# Tuning an antibody against an endonuclease

The target is an endonuclease from Candidatus Moranbacteria: MITVYALYDRISEQIYVGMTNDLERRISEHKRGQSFYTKRFKDFHLIYSEEFANYVDGRKKEKSLKNASGKEFLRGLIKQAGVV

The starting antibody Fv, with heavy (HC) and light (LC) chains each numbered sequentially: VH: QVQLQQSDAELVKPGASVKISCKASGYVFIFYMMHWVKQKPEQGLEWIGYILPANGNTKYNEKFKGKATLTADKSSSTAYMQLNSLTSEDSAVYFCKMFLSKYWGQGTTLTVSS VL: DIVMTQSQKFMSTSLGNRVSVTCKASQNVGSRLAWFQQKPGQSPKTLIYSASNRYSGVPDRFTGSGSGTDFTLTINNVQSEDLAEYFCQQSNYSPRTFGGGTKLEIK

Modelled complex:
């Protein structure tokens, strides 16, 4: 099982899109500052999560969320969730 | 301190619906998935599904699709599970559980009896 | 669905002893395995995630090991408060599935 997820940092207002085979472990690593891209995130939140049966489908979704239209979609979820 | 406070035990008749609540405190509710688990003494534990309150995204065990509906109210920090078309097979203790936490709710006992 | 087998339903031990609770998956689940403790009359509490990682506040006498299909929860220096039922759960395949449980009795 592959999980595609997105984090939003309220302080930097940055979005991180990631893919993992173990969401619990990966989020714990982010919280401990053990991820290069998110170690500067001071107030981050899980705003998206989707599970896939295989790597290929997960990778396709990850790439789609990292492009401009994908980030616009994620910005819409952030607004709807009330985190801004 | 994280707390998950579930609604009181329910005694209901077959065919009814019930809505079990799980009120969260001690953390930012909308940023953690809430899982639901069914426990029967002889059949053990079954995973029902989860909801991510931030965007309402859900994942269900196929066995519970159509039986269970997961929702969340961000303003009250409360997750809900509605169980429809109740039968005796639905009699169990139901738990909510916060993602990435050791803490579970105290459980809600559902008894479906004619 | 992935079947999680805990072959021993009951175990007895004495204070201070070391016990091992085993869990076998019907397919390779990698390290996507958690261990739960449920004391009599209480809700479960998660001890271990990702096969070997303890949650904060879980005593270090609880150790998770294994990967793939064979997993072990080891309890060193068993204490009276460890009287409980222990469950494994895999989360590598949907749906997430639990083992049948192992009841630890302390004599």
């Amino acid at each position: 099982m592959i999980t595609v997820y997105a984090l939003y940092d309220r302080i930097s207002e940055q979005i991180y899109v990631g893919m993992t085979n173990d969401l619990e472990r990966r989020i714990s690593e982010h919280k401990r500052g053990q991820s290069f891209y998110t170690k500067r995130f001071k107030d981050f939140h899980l705003i998206y999560s989707e599970e896939f049966a295989n790597y290929v489908d997960g990778r396709k979704k990850e790439k789609s969320l990292k492009n401009a239209s994908g980030k616009e979609f994620l910005r819409g979820l952030i607004k709807q969730a009330g985190v801004v | 301190q994280v707390q998950l406070q579930q609604s009181d035990a329910e005694l209901v008749k077959p065919g009814a619906s019930v809505k079990i609540s799980c009120k969260a405190s001690g953390y930012v509710f909308i940023f953690y998935m809430m899982h639901w688990v069914k426990q029967k003494p002889e059949q053990g534990l079954e995973w029902i599904g989860y909801i991510l309150p931030a965007n309402g995204n859900t994942k269900y065990n196929e066995k519970f699709k159509g039986k269970a509906t997961l929702t969340a109210d961000k303003s009250s920090s409360t997750a809900y599970m509605q169980l429809n078309s109740l039968t005796s097979e639905d009699s169990a203790v139901y738990f909510c559980k916060m993602f990435l936490s050791k803490y579970w709710g105290q459980g809600t006992t559902l008894t479906v009896s004619s | 669905d992935i079947v999680m087998t805990q072959s021993q339903k009951f175990m007895s031990t004495s204070l201070g002893n070391r016990v091992s609770v085993t869990c076998k998956a019907s397919q390779n689940v990698g390290s996507r395995l958690a261990w739960f403790q449920q004391k009599p009359g209480q809700s479960p509490k998660t001890l271990i995630y990702s096969a070997s990682n303890r949650y904060s506040g879980v005593p270090d006498r609880f150790t998770g090991s294994g990967s793939g299909t064979d997993f072990t929860l080891t309890i060193n220096n068993v204490q009276s408060e460890d009287l409980a039922e222990y469950f494994c759960q895999q989360s590598n395949y949907s749906p997430r599935t639990f083992g049948g449980g192992t009841k630890l009795e302390i004599k």

All structures and binding outcomes here are computed, not measured.

## 1. HC N55->D

Q: HC N55, in CDR-H2, rests against target L77. Does HC N55->D strengthen binding?

A: Yes, predicted binding strengthens, and this candidate becomes the template for further changes. The aspartate keeps L77, adds target Y48 and hydrogen-bonds to the target's S49 backbone, while HC A54 reaches target I47. This closer fit probably outweighs a lost salt bridge between LC R32 and target E24.

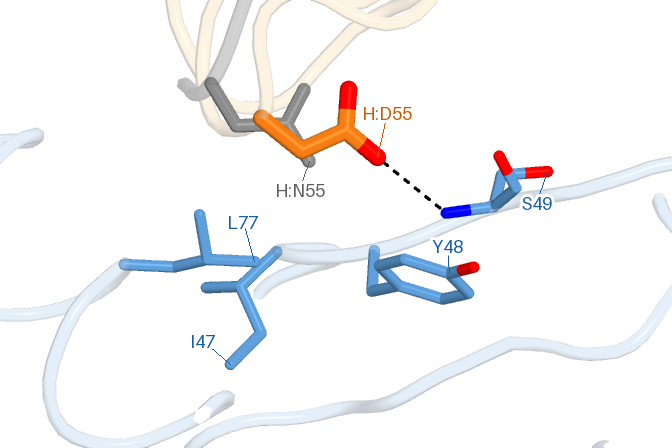
HC N55->D, with the old side chain gray, the new one orange, and target I47, Y48, S49 and L77 blue. The close-ups each come from a single predicted structure, whose polar contacts are dashed; a bond that most other predictions lack is treated as absent in the text.

## 2. HC Y32->V + M33->R + L100->F

Q: HC Y32 hydrogen-bonds to target K31, HC M33 grazes target L23, L46 and S49, and HC L100 meets target E24 and I27. Does HC Y32->V + M33->R + L100->F tend to improve or spoil binding?

A: It spoils predicted binding badly. No reliable pose emerges, so contacts cannot show which change is responsible.

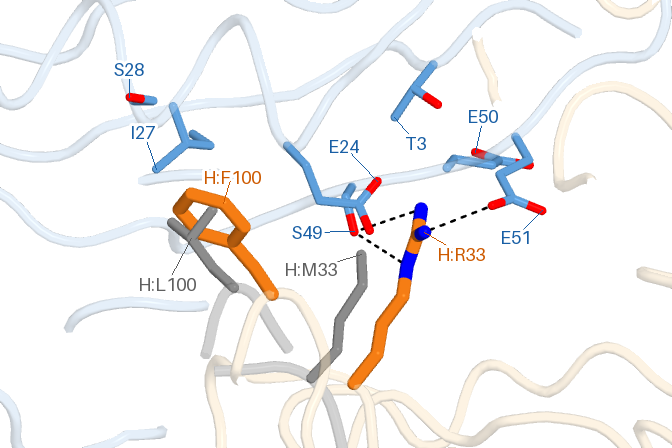
HC L100->F + M33->R near target E24, I27, S49 and E51.

## 3. HC F99->W + LC R32->H

Q: HC F99, in CDR-H3, lies against target L23 and E24. LC R32 forms a salt bridge with target D22 and a hydrogen bond with the target's N21 backbone. How is binding affected by HC F99->W + LC R32->H?

A: Very negatively, in the prediction, with no convincing placement of the antibody. Tryptophan's bulk or the loss of arginine's charge could be to blame.

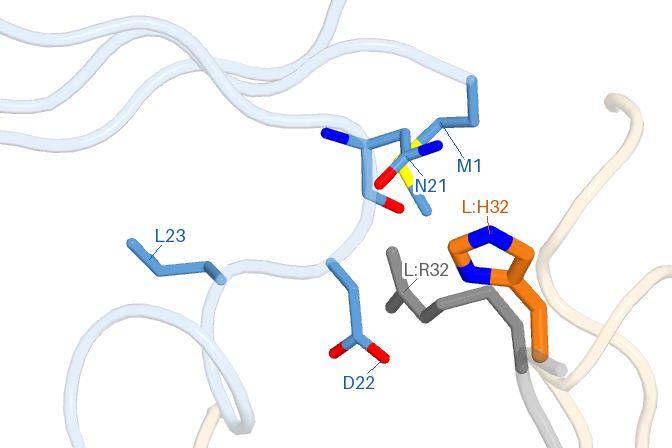
LC R32->H near target M1, N21, D22 and L23.

## 4. HC M33->Q + F99->Q

Q: HC M33, in CDR-H1, only brushes target L23, L46 and S49, while HC F99 contacts target L23 and E24. True or false: HC M33->Q + F99->Q would outperform the template.

A: True, by a wide predicted margin, and it becomes the template. Both glutamines hydrogen-bond to target S49, with HC Q33 also engaging its backbone. Amides seem to suit this polar spot on a target strand better than greasy side chains do. Elsewhere, HC F31 trades target H45 for L46 and L77.

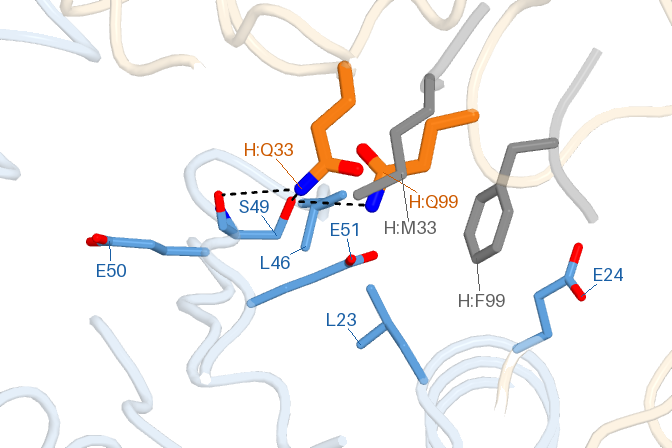
HC M33->Q + F99->Q near target L23, E24, L46 and S49.

## 5. LC S94->L + R96->Q

Q: In CDR-L3, LC S94 skims target M1 and LC R96 forms a salt bridge with target E51. Does LC S94->L + R96->Q strengthen binding?

A: No, modelled binding gets weaker. Leucine settles against M1, but glutamine finds no lasting partner. The added packing apparently cannot repay the lost charge pair.

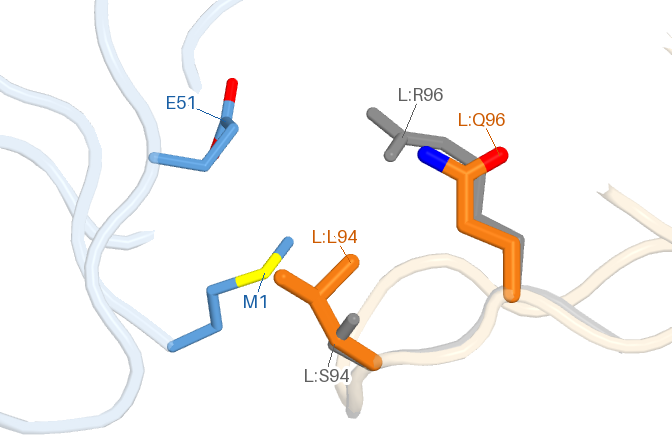
LC S94->L + R96->Q near target M1 and E51.

## 6. HC Q99->L

Q: HC Q99 hydrogen-bonds to target S49. Is HC Q99->L likely to improve or spoil binding?

A: It is predicted to spoil it severely. Leucine cannot make that bond and hardly reaches target L23 and E24. The antibody shifts, and HC F31 loses target L46 and L77. The glutamine probably helps hold the whole pose in place.

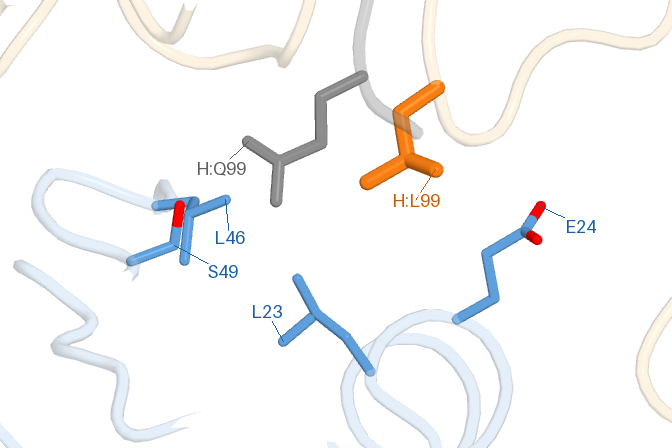
HC Q99->L near target L23, E24, L46 and S49.

## 7. HC A54->P + L100->I

Q: HC A54 touches target L77, and HC L100 now sits against target L23 and E24. How does HC A54->P + L100->I affect binding?

A: Negatively, with a large computed drop. Both positions keep their partners, but HC N57 and K59 lose contacts with target E50, and HC K74 loses its hydrogen bond to target Q80. Rigid proline or beta-branched isoleucine may distort a loop, though this candidate cannot separate them.

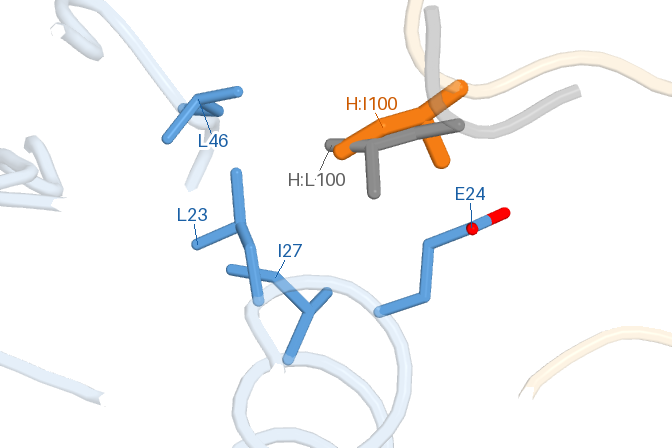
HC L100->I near target L23, E24, I27 and L46.

## 8. HC F31->Y

Q: HC F31, in CDR-H1, nestles among target L46, I47, L77 and A81. True or false: HC F31->Y would beat the template.

A: False, it is expected to fall far short. Tyrosine keeps those contacts and hydrogen-bonds to the L77 backbone, but HC Q33 loses its bond to the target's S49 backbone. Fitting a hydroxyl into this hydrophobic patch probably costs more than the new bond returns.

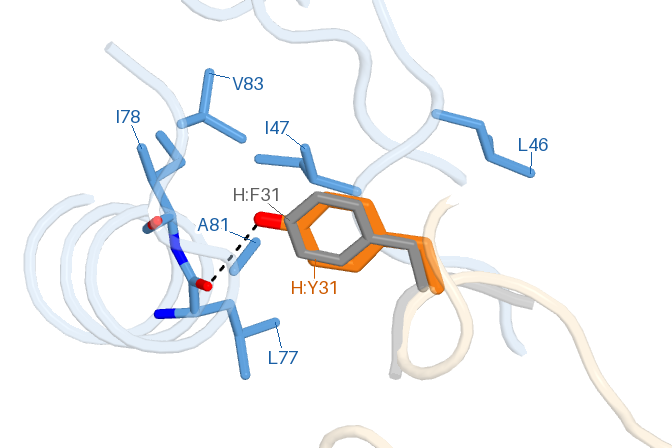
HC F31->Y among target L46, I47, L77, I78, A81 and V83.

## 9. HC D55->N + N57->K

Q: In this template, HC D55 leans on target F73 and HC N57 on target E50. Does HC D55->N + N57->K strengthen binding?

A: No, predicted binding weakens. The new asparagine hydrogen-bonds to target Y48 and the lysine forms a salt bridge with E50, but HC K59 loses its own bridge there. Hydrogen bonds to the target backbone at S49 and E51 also vanish, which may make the exchange a net loss.

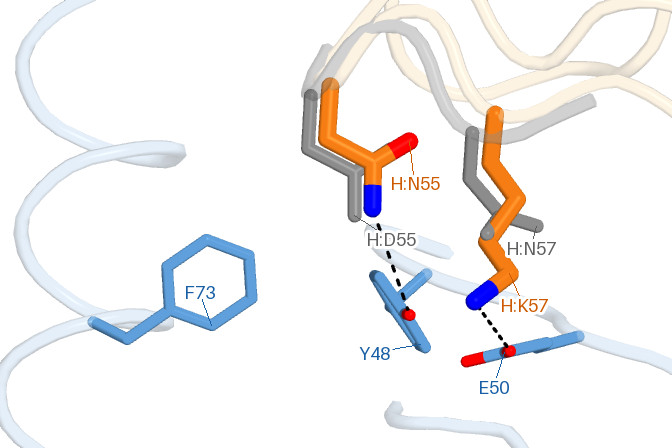
HC D55->N + N57->K near target Y48, E50 and F73.

## 10. HC F31->H

Q: HC F31 occupies the patch formed by target L46, I47, L77 and A81. Would HC F31->H improve or spoil binding?

A: It greatly spoils modelled binding, leaving no trustworthy pose. As with tyrosine, a more polar ring seems poorly matched to these oily neighbours.

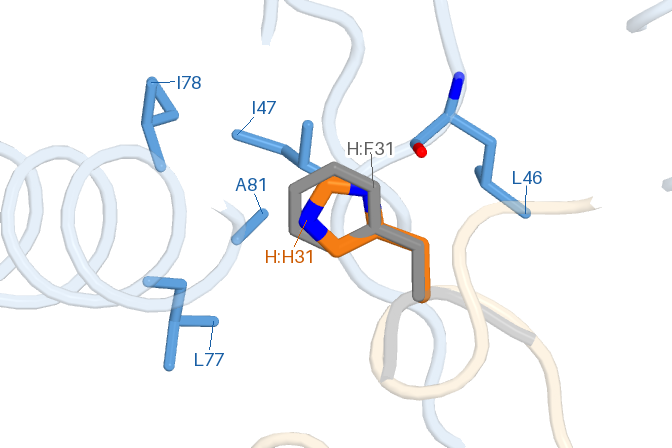
HC F31->H laid onto the template's pose, among target L46, I47, L77, I78 and A81.

## 11. HC L52->Q + HC A54->G + LC Y55->R

Q: HC L52 contacts target Y48, HC A54 contacts target L77, and LC Y55, in CDR-L2, hydrogen-bonds to target E24. How is binding affected by HC L52->Q + HC A54->G + LC Y55->R?

A: Positively, according to the prediction, so all three changes enter the template. Arginine forms a salt bridge with E24, and glutamine stays against Y48. Glycine nearly lets go of L77, which HC I30 picks up. The new charge pair is a plausible contributor, but no change is tested alone.

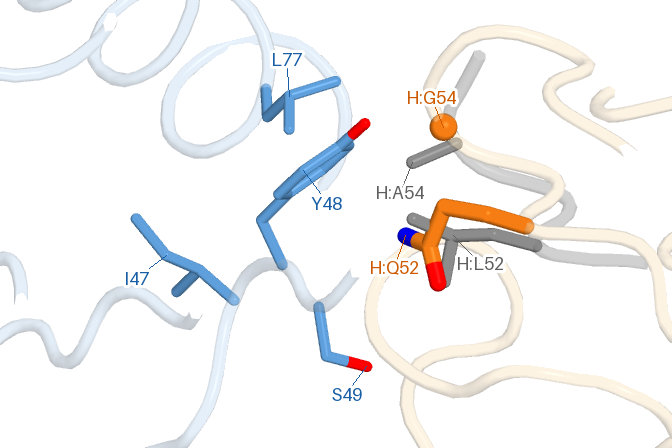
HC L52->Q + A54->G near target I47, Y48, S49 and L77.

## 12. HC F31->P + LC S91->W

Q: HC F31 now touches target L46, I47, L77, I78, A81 and V83, while LC S91 grazes target M1. True or false: HC F31->P + LC S91->W would outperform the template.

A: False, it is predicted to underperform. Tryptophan lies against M1, but proline reaches only L46 and I47, and LC R32 loses its salt bridge to target D22. These losses probably outweigh the gain.

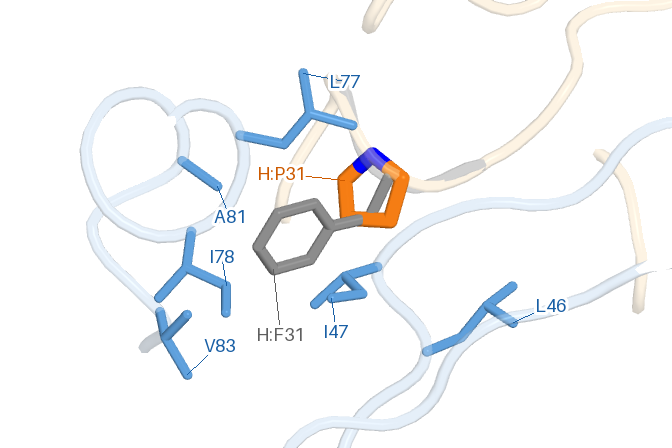
HC F31->P among target L46, I47, L77, I78, A81 and V83.

## 13. HC D55->Y

Q: HC D55 rests on target Y48 and F73 and hydrogen-bonds to Y48, but sits near the like charge of target E50. Does HC D55->Y strengthen binding?

A: No, computed binding gets much weaker. Tyrosine removes the repulsion but retains only F73, and HC N57 stops packing against E50. A compact polar residue seems to fit better here.

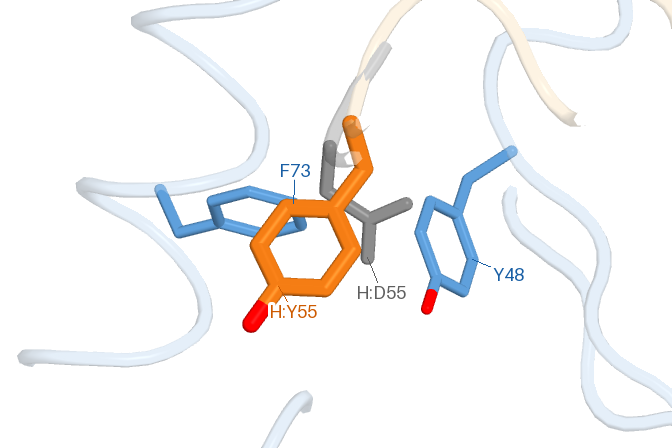
HC D55->Y near target Y48 and F73.

## 14. LC S50->T + N92->K

Q: LC S50 hydrogen-bonds to target D22, and LC N92 pairs backbone to backbone with target M1. Does LC S50->T + N92->K tend to improve or spoil binding?

A: It seems to do neither in the prediction, so the template stays. Both bonds survive, presumably because threonine keeps a hydroxyl and a backbone bond depends little on the side chain.

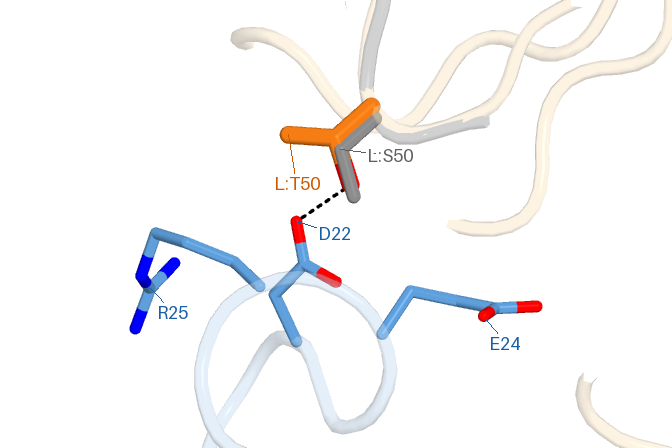
LC S50->T near target D22, E24 and R25.

## 15. HC Q33->K + Q52->T

Q: HC Q33 hydrogen-bonds to the side chain and backbone of target S49, and HC Q52 lies against target Y48. How does HC Q33->K + Q52->T affect binding?

A: Negatively: predicted binding falls sharply. Lysine keeps only the backbone bond, threonine makes no stable contact, and HC D55 loses its bond to Y48. A looser hold on this strand is the likely cause.

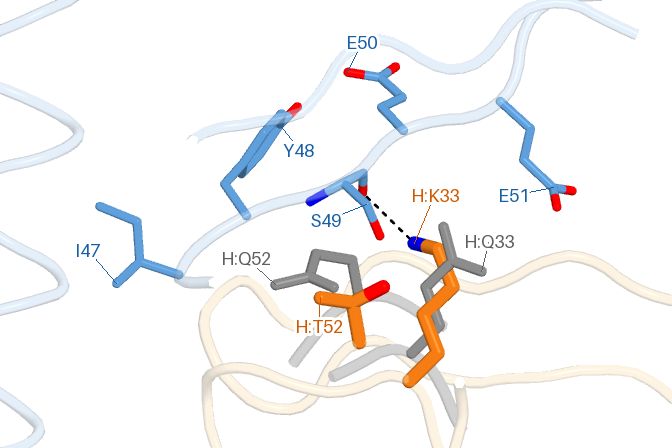
HC Q33->K + Q52->T near target I47, Y48, S49, E50 and E51.

## What this target wants

Candidate 11 is the best design, with far better predicted binding than the start. It carries HC M33->Q + L52->Q + A54->G + N55->D + F99->Q and LC Y55->R.

Its sequence: VH: QVQLQQSDAELVKPGASVKISCKASGYVFIFYQMHWVKQKPEQGLEWIGYIQPGDGNTKYNEKFKGKATLTADKSSSTAYMQLNSLTSEDSAVYFCKMQLSKYWGQGTTLTVSS VL: DIVMTQSQKFMSTSLGNRVSVTCKASQNVGSRLAWFQQKPGQSPKTLIYSASNRRSGVPDRFTGSGSGTDFTLTINNVQSEDLAEYFCQQSNYSPRTFGGGTKLEIK

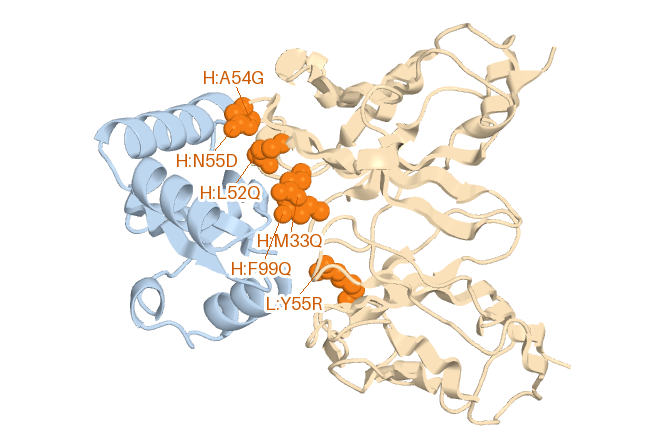
The final complex, with the target pale blue, the antibody pale orange and side chains that differ from the start as orange spheres.

The predictions favor a nonpolar ring, phenylalanine, at HC 31, where target L46 and I47 meet the helix bearing L77, I78 and A81. Along the neighbouring strand they favor glutamines at HC 33 and 99 to hydrogen-bond with target S49, and a compact aspartate at HC 55 beside target Y48 and F73.

Around this core, the favored design meets acidic residues with positive charges: LC R32 with target D22, LC R55 with target E24, HC K59 with target E50, and LC R96 with target E51. LC 50 and 92 tolerate the changes tried, which preserve their hydrogen bonds.

The predictions argue against polar rings at HC 31, leucine at HC 99, a bulky ring at HC 55, and new packing on target M1 that comes at the price of a salt bridge.